User: What chemical problem does this site on a bacterial Clp ATPase C-terminal domain-containing protein pose for a minibinder?

Target sequence: MKFGLTPEFVGRLPVFVALDELDEEAMVRILTEPRNSLVKQYQKLLEIDGVELEFEPEALREIAQTAMRKNTGARGLRAIMENVMEDIMFDMPDEENVKKCIVTKAAVLGEEKPVLVRGKQDRSA

Starting binder: GPGPLTKKERKVKGFVERFINYNERRVEDLRKQGKLKEAEELEREVEDNAAYQQARRTLRRLQ

Computed backbone of the complex, before any changes:
């Protein structure tokens, strides 16, 4: 490849992605990508109980958007995540044999409970 | 609700205890391997874990 294209010719594309889009996308990445991101921290706790925790992409975007609306930056992500996870961690019945919990956008908004997937097995009948 | 504190309190306490027990074993294993820096990092990650800290706060509120 030739050196005809240098970094100074690219301009500031990350800046031009738009501050609002970058903030949302950056916050979603902060939630999920680091080795010890918030999502992974909650996944580790639930995994010990045999529950797989999953967030829909739209749920992650809603968490990020909520932090942006509150002008709290990335620090606000923790408070929003705690509100989302409170019922999941502390009100889920032990007898439900839950194997997977899917956090939806509606769950982040408080409009629905998360989707619970149970390990049901067919019985020989 | 505030009714049977025993059920919800036991659930929250169980999360705290299982999380700590699991990670204390991991820390001790790293120390036995001589991986002291990794053990210290894991201890910090466990102490700072958001789910764990949330569970501890909730347990205190249920008293």
């Amino acid at each position: 490849m030739k050196f005809g294209l240098t970094p100074e010719f690219v301009g500031r594309l990350p800046v031009f992605v738009a501050l609002d889009e970058l903030d949302e996308e950056a916050m979603v990445r902060i939630l999920t990508e680091p080795r010890n991101s918030l999502v992974k921290q909650y996944q580790k706790l639930l995994e010990i109980d045999g529950v797989e925790l999953e967030f829909e992409p739209e749920a992650l975007r809603e968490i990020a958007q909520t932090a942006m609306r509150k002008n709290t930056g990335a620090r606000g992500l923790r408070a929003i995540m705690e509100n989302v996870m409170e019922d999941i961690m502390f009100d889920m019945p032990d007898e439900e044999n839950v194997k997977k919990c899917i956090v939806t956008k509606a769950a982040v908004l408080g409009e629905e409970k998360p989707v619970l997937v149970r390990g049901k097995q067919d019985r020989s009948a | 609700g505030p009714g049977p504190l025993t059920k919800k309190e036991r659930k929250v306490k169980g999360f705290v205890e299982r999380f700590i027990n699991y990670n204390e074993r991991r820390v001790e294993d790293l120390r036995k391997q001589g991986k002291l820096k990794e053990a210290e990092e894991l201890e910090r990650e466990v102490e700072d874990n958001a789910a764990y800290q949330q569970a501890r706060r909730t347990l205190r509120r249920l008293q």

Expert: The site is helical and mixes greasy side chains with charged ones, so a binder must cover the former without stranding the latter. Target L45, M89 and F90 offer nonpolar surface, while D49, E82, E86 and D91 need water or polar partners. The binder approaches mainly with its first and third helices. Nothing here is measured in a lab: the structures are predicted, and a computed rating of the interface decides each effect.

User: What does R to K at position 44, in the binder's second helix, do?

Expert: The mutant is far inferior by the score. Neither side chain keeps steady contact with the target. Elsewhere, hydrogen bonds vanish from binder K11 to the target's M92 backbone and from binder Q54 to target E86. The effect seems indirect, and the working design stays unchanged.

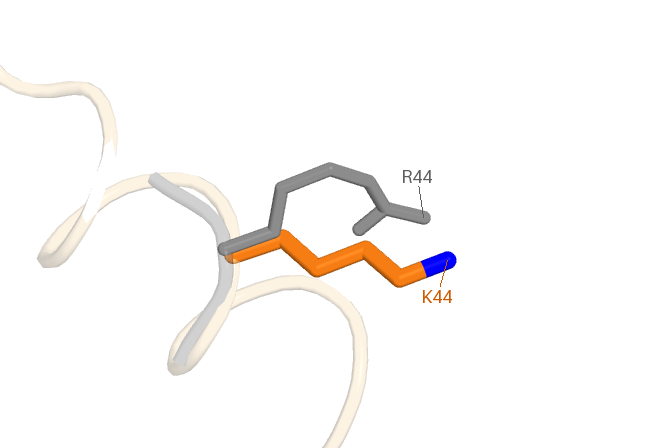
R to K at position 44 has no target residue close enough to draw; close-ups show the old side chain gray, the new one orange and target residues blue. The close-ups each come from a single predicted structure, whose polar contacts are dashed; the description keeps to bonds found in a majority of the models.

User: And Q to N at position 54, in the third helix?

Expert: That is predicted to destabilize the complex severely. Glutamine hydrogen-bonds to target Y42, E86 and the E82 backbone while lying against M89 and F90. Asparagine, one carbon shorter, may not reach those partners, though the mutant cannot be placed reliably enough to tell.

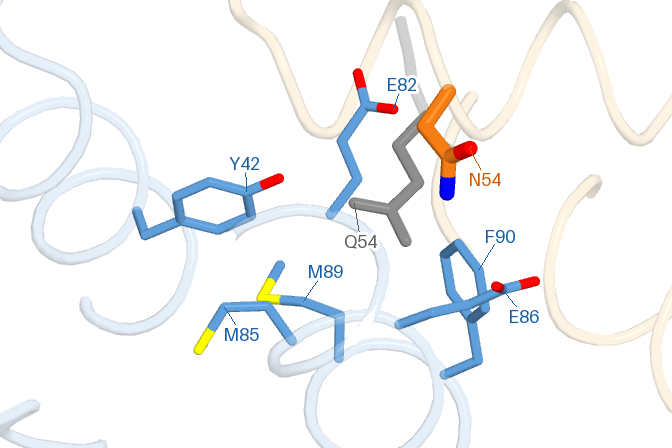
Q to N at position 54, with target Y42, E82, E86, M89 and F90.

User: What about K to Y at position 11, in the first helix?

Expert: It underperforms in silico. Lysine rests against target F90 and M92, hydrogen-bonds to the M92 backbone and forms a salt bridge with D94. Tyrosine meets only P93, so an acidic edge probably suits the long, positive side chain better.

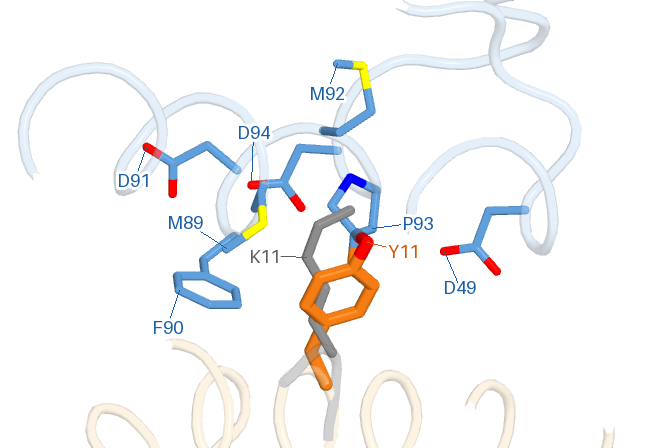
K to Y at position 11, with target F90, M92, P93 and D94.

User: How does F to L at position 19, on that helix, fare?

Expert: Binding is predicted to diminish. Leucine keeps phenylalanine's contact with target L45 and adds I48, but binder K11 and F15 both leave target F90, and K11 loses its backbone hydrogen bond. The smaller side chain may seat the helix differently.

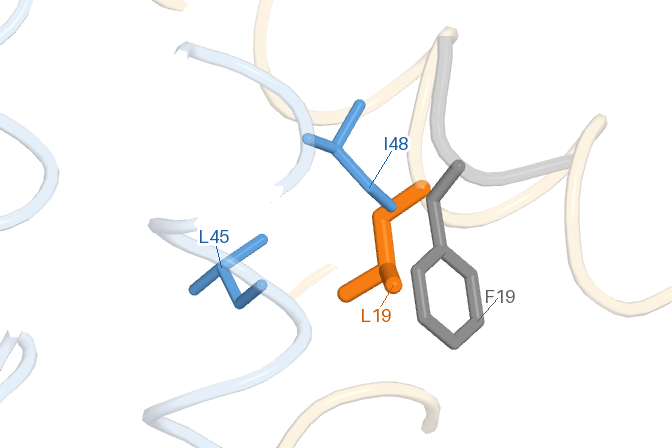
F to L at position 19, with target L45 and I48.

User: What happens with E to D at position 45, in the second helix?

Expert: This mutation is predicted to boost binding and enters the working design. Aspartate retains the salt bridge to target R35 and also touches and hydrogen-bonds to target N36. Binder E41 now pairs with R35 too. The shorter acid may fit this polar patch more closely.

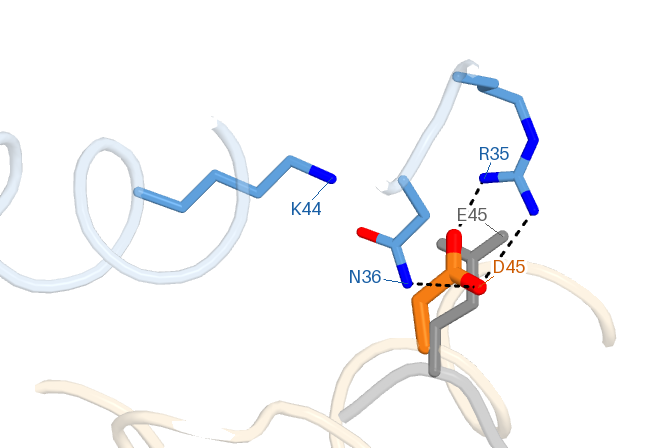
E to D at position 45, with target R35, N36 and K44.

User: Next, V to A at position 12, in the first helix?

Expert: Against the updated working design, it underperforms badly in silico. Valine sits against target F90, whereas the alanine mutant has no dependable predicted placement. Removing the branched side chain plausibly leaves that aromatic ring poorly covered.

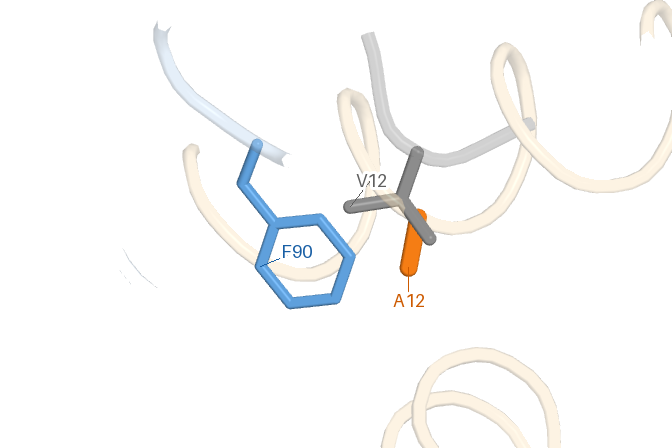
V to A at position 12, with target F90.

User: And F to Y at position 19?

Expert: It is inferior by the score. Phenylalanine now touches target L45 and I48, while tyrosine keeps only L45. In this setting, the added hydroxyl may shift the ring away from some of that nonpolar surface.

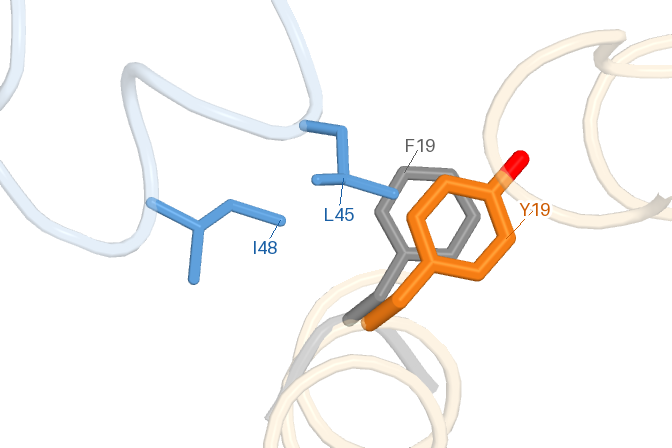
F to Y at position 19, with target L45 and I48.

User: What does Y to L at position 52, in the third helix, do?

Expert: The complex is predicted to be strongly destabilized. Tyrosine only grazes target L45, leucine makes no lasting contact, and binder K11 loses its hydrogen bond to the target's M92 backbone. That hardly explains so large an effect; the ring may support the binder's own fold.

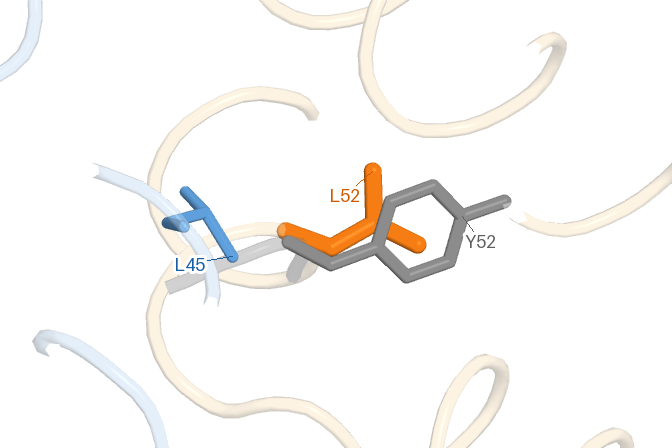
Y to L at position 52, with target L45.

User: How about Q to Y at position 54?

Expert: The mutant underperforms in silico. Tyrosine still hydrogen-bonds to target E86 and touches E82 and F90, but gives up glutamine's bonds to Y42 and the E82 backbone. Other contacts rearrange, with binder K11 replacing K8 as partner to target D91. Taken with the asparagine result, this suggests the position needs both glutamine's reach and its amide.

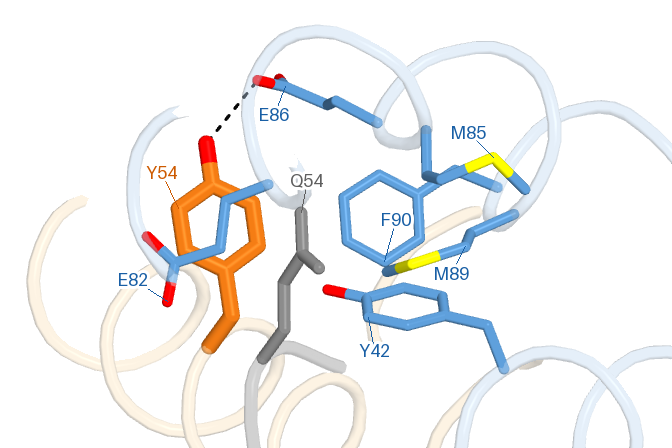
Q to Y at position 54, with target Y42, E82, E86 and F90.

User: And F to Y at position 15, in the first helix?

Expert: It is predicted to diminish binding. Both rings contact target L45, D49, M89 and F90, though binder K11 loses its hydrogen bond to the target's M92 backbone. A hydroxyl may be costly to bury in this largely greasy spot, but the ring's contacts show no difference.

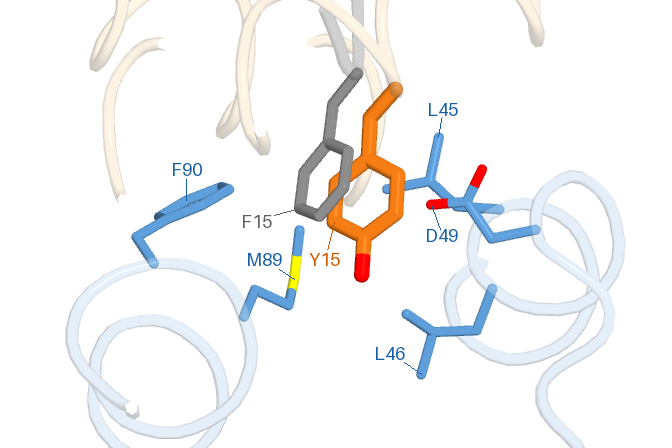
F to Y at position 15, with target L45, L46, D49, M89 and F90.

User: What comes of T to L at position 58, in the third helix?

Expert: The mutant is superior by the score and becomes the working design. Threonine hydrogen-bonds to target E86 and touches F90, while leucine merely brushes M89 and F90. Meanwhile, binder K11 and F15 leave F90, K11 trades its backbone hydrogen bond for contact with target P93 and D94, and binder K8 also reaches D94. The gain may come from this reseating or from leucine's greater helix preference, since its own contacts explain little.

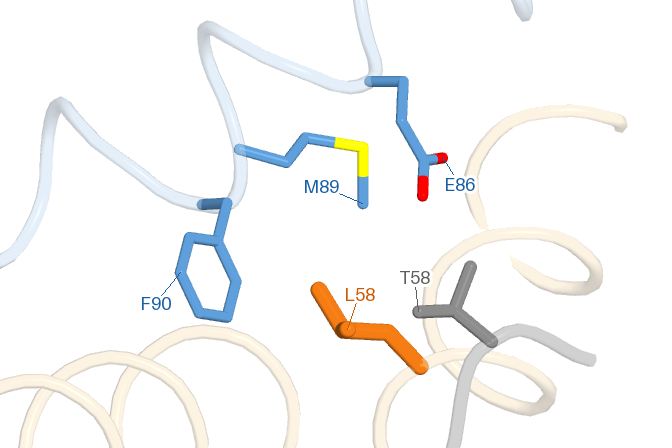
T to L at position 58, with target E86, M89 and F90.

User: What about R to M at position 18, in the first helix?

Expert: By the score, it is about level with the working design, so arginine stays. The salt bridge to target D49 gives way to nonpolar contact with target I48, which binder F19 also gains. The added packing may offset the lost charge pair.

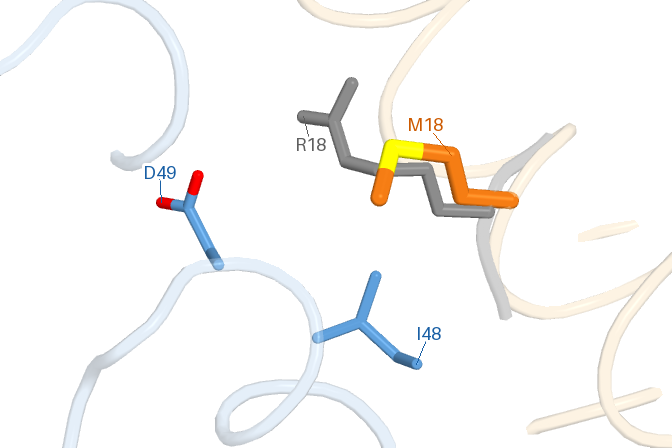
R to M at position 18, with target I48 and D49.

User: And A to R at position 51, early in the third helix?

Expert: Predicted binding is sharply diminished. Alanine nestles against target Q41 and Y42, with its backbone hydrogen-bonded to Q41. The arginine mutant yields no trustworthy arrangement, probably because the long side chain has no room there.

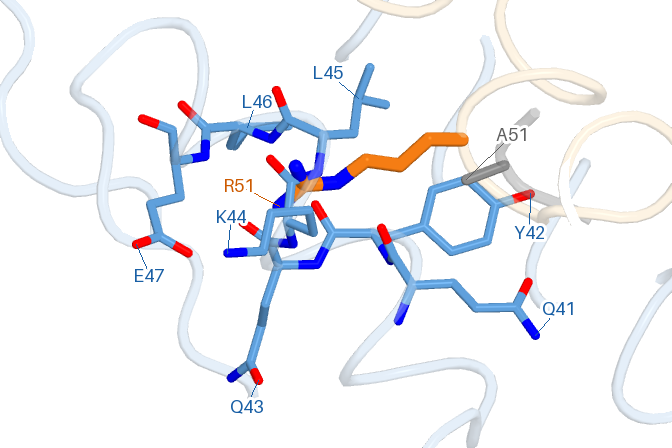
A to R at position 51, laid onto the working design's pose, with target Q41, Y42 and L45.

User: How does Q to W at position 53, on the same helix, fare?

Expert: It performs about the same in silico and is not kept. Either side chain only skims target R78, so the large ring probably has little to grip. Elsewhere, binder F19 gains target I48 and binder D45 regains target R35 and N36, with no net benefit.

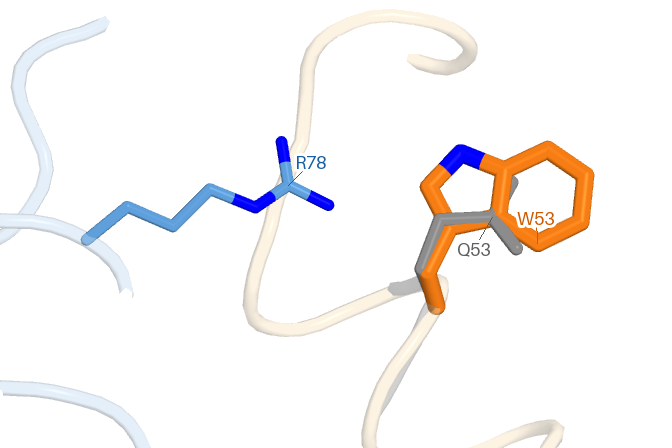
Q to W at position 53, with target R78.

User: What does F to Y at position 19 do now that L58 is present?

Expert: This time, predicted binding is essentially unchanged, and phenylalanine stays. Tyrosine keeps the ring's contacts with target K44 and L45 and adds I48, which it lost before. The hydroxyl's cost seems to depend on how the helix is seated.

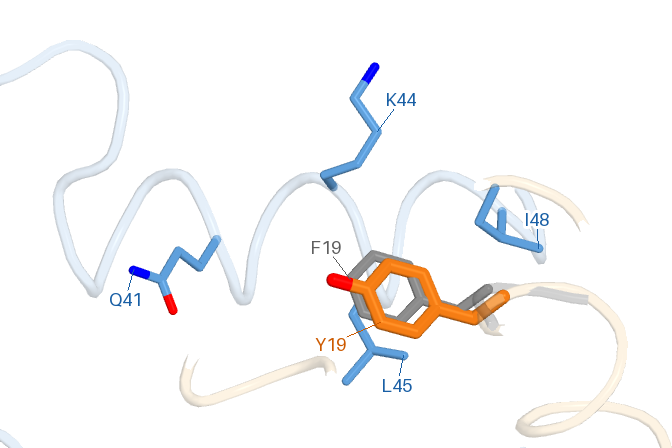
F to Y at position 19, with target Q41, K44, L45 and I48.

User: And A to E at position 51?

Expert: The mutant is markedly inferior by the score. Glutamate still touches target Q41 and Y42, but the backbone hydrogen bond to Q41 disappears. Binder K11 also loses some contact with target D94, and binder F19 leaves target K44. Since both charges fare poorly here, size or the burial of any charge is the likely problem.

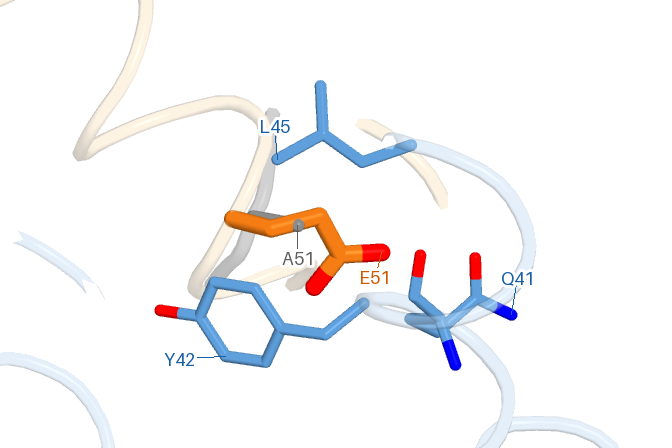
A to E at position 51, with target Q41, Y42 and L45.

User: Which design comes out best overall?

Expert: The one carrying E to D at position 45 and T to L at position 58, which far outperforms the start in silico. Its predicted interface is confident, although neither new side chain is among its firm contacts.

Final binder: GPGPLTKKERKVKGFVERFINYNERRVEDLRKQGKLKEAEELERDVEDNAAYQQARRLLRRLQ

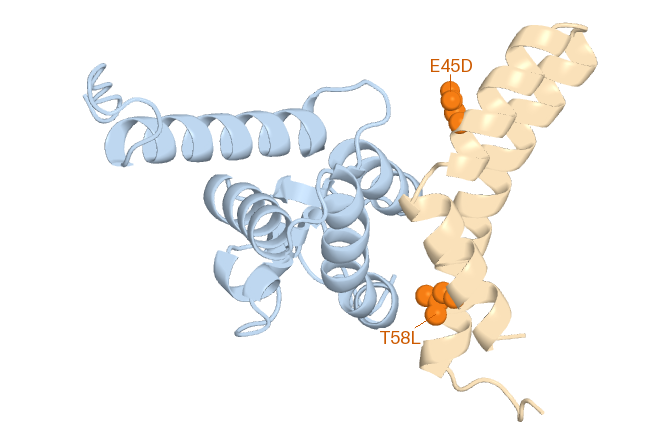
The final complex, with the target pale blue, the binder pale orange and the changed side chains D45 and L58 as orange spheres.

User: So what does this target want from a binder?

Expert: The predictions favor a nonpolar face on the first helix, with binder V12 against target F90 and P93, F15 among L45, L46 and M89, and an aromatic ring at position 19 over L45. At its edge, binder K8 and K11 pair with target D91 and D94.

On the third helix, they favor a small A51 beside target Q41 and Y42, and Q54 bridging target Y42, E82 and E86. Binder R57 and R61 supply nearby salt bridges, though neither is tested. Binder D45 and L58 are preferred, perhaps indirectly, while positions 18 and 53 tolerate the substitutions tried.

The predictions argue against shrinking binder positions 12, 19 or 54, putting tyrosine at 11, 15 or 54, and placing long, charged side chains at 51. They also favor keeping binder R44 and Y52, whose replacements are costly despite little or no contact with the target.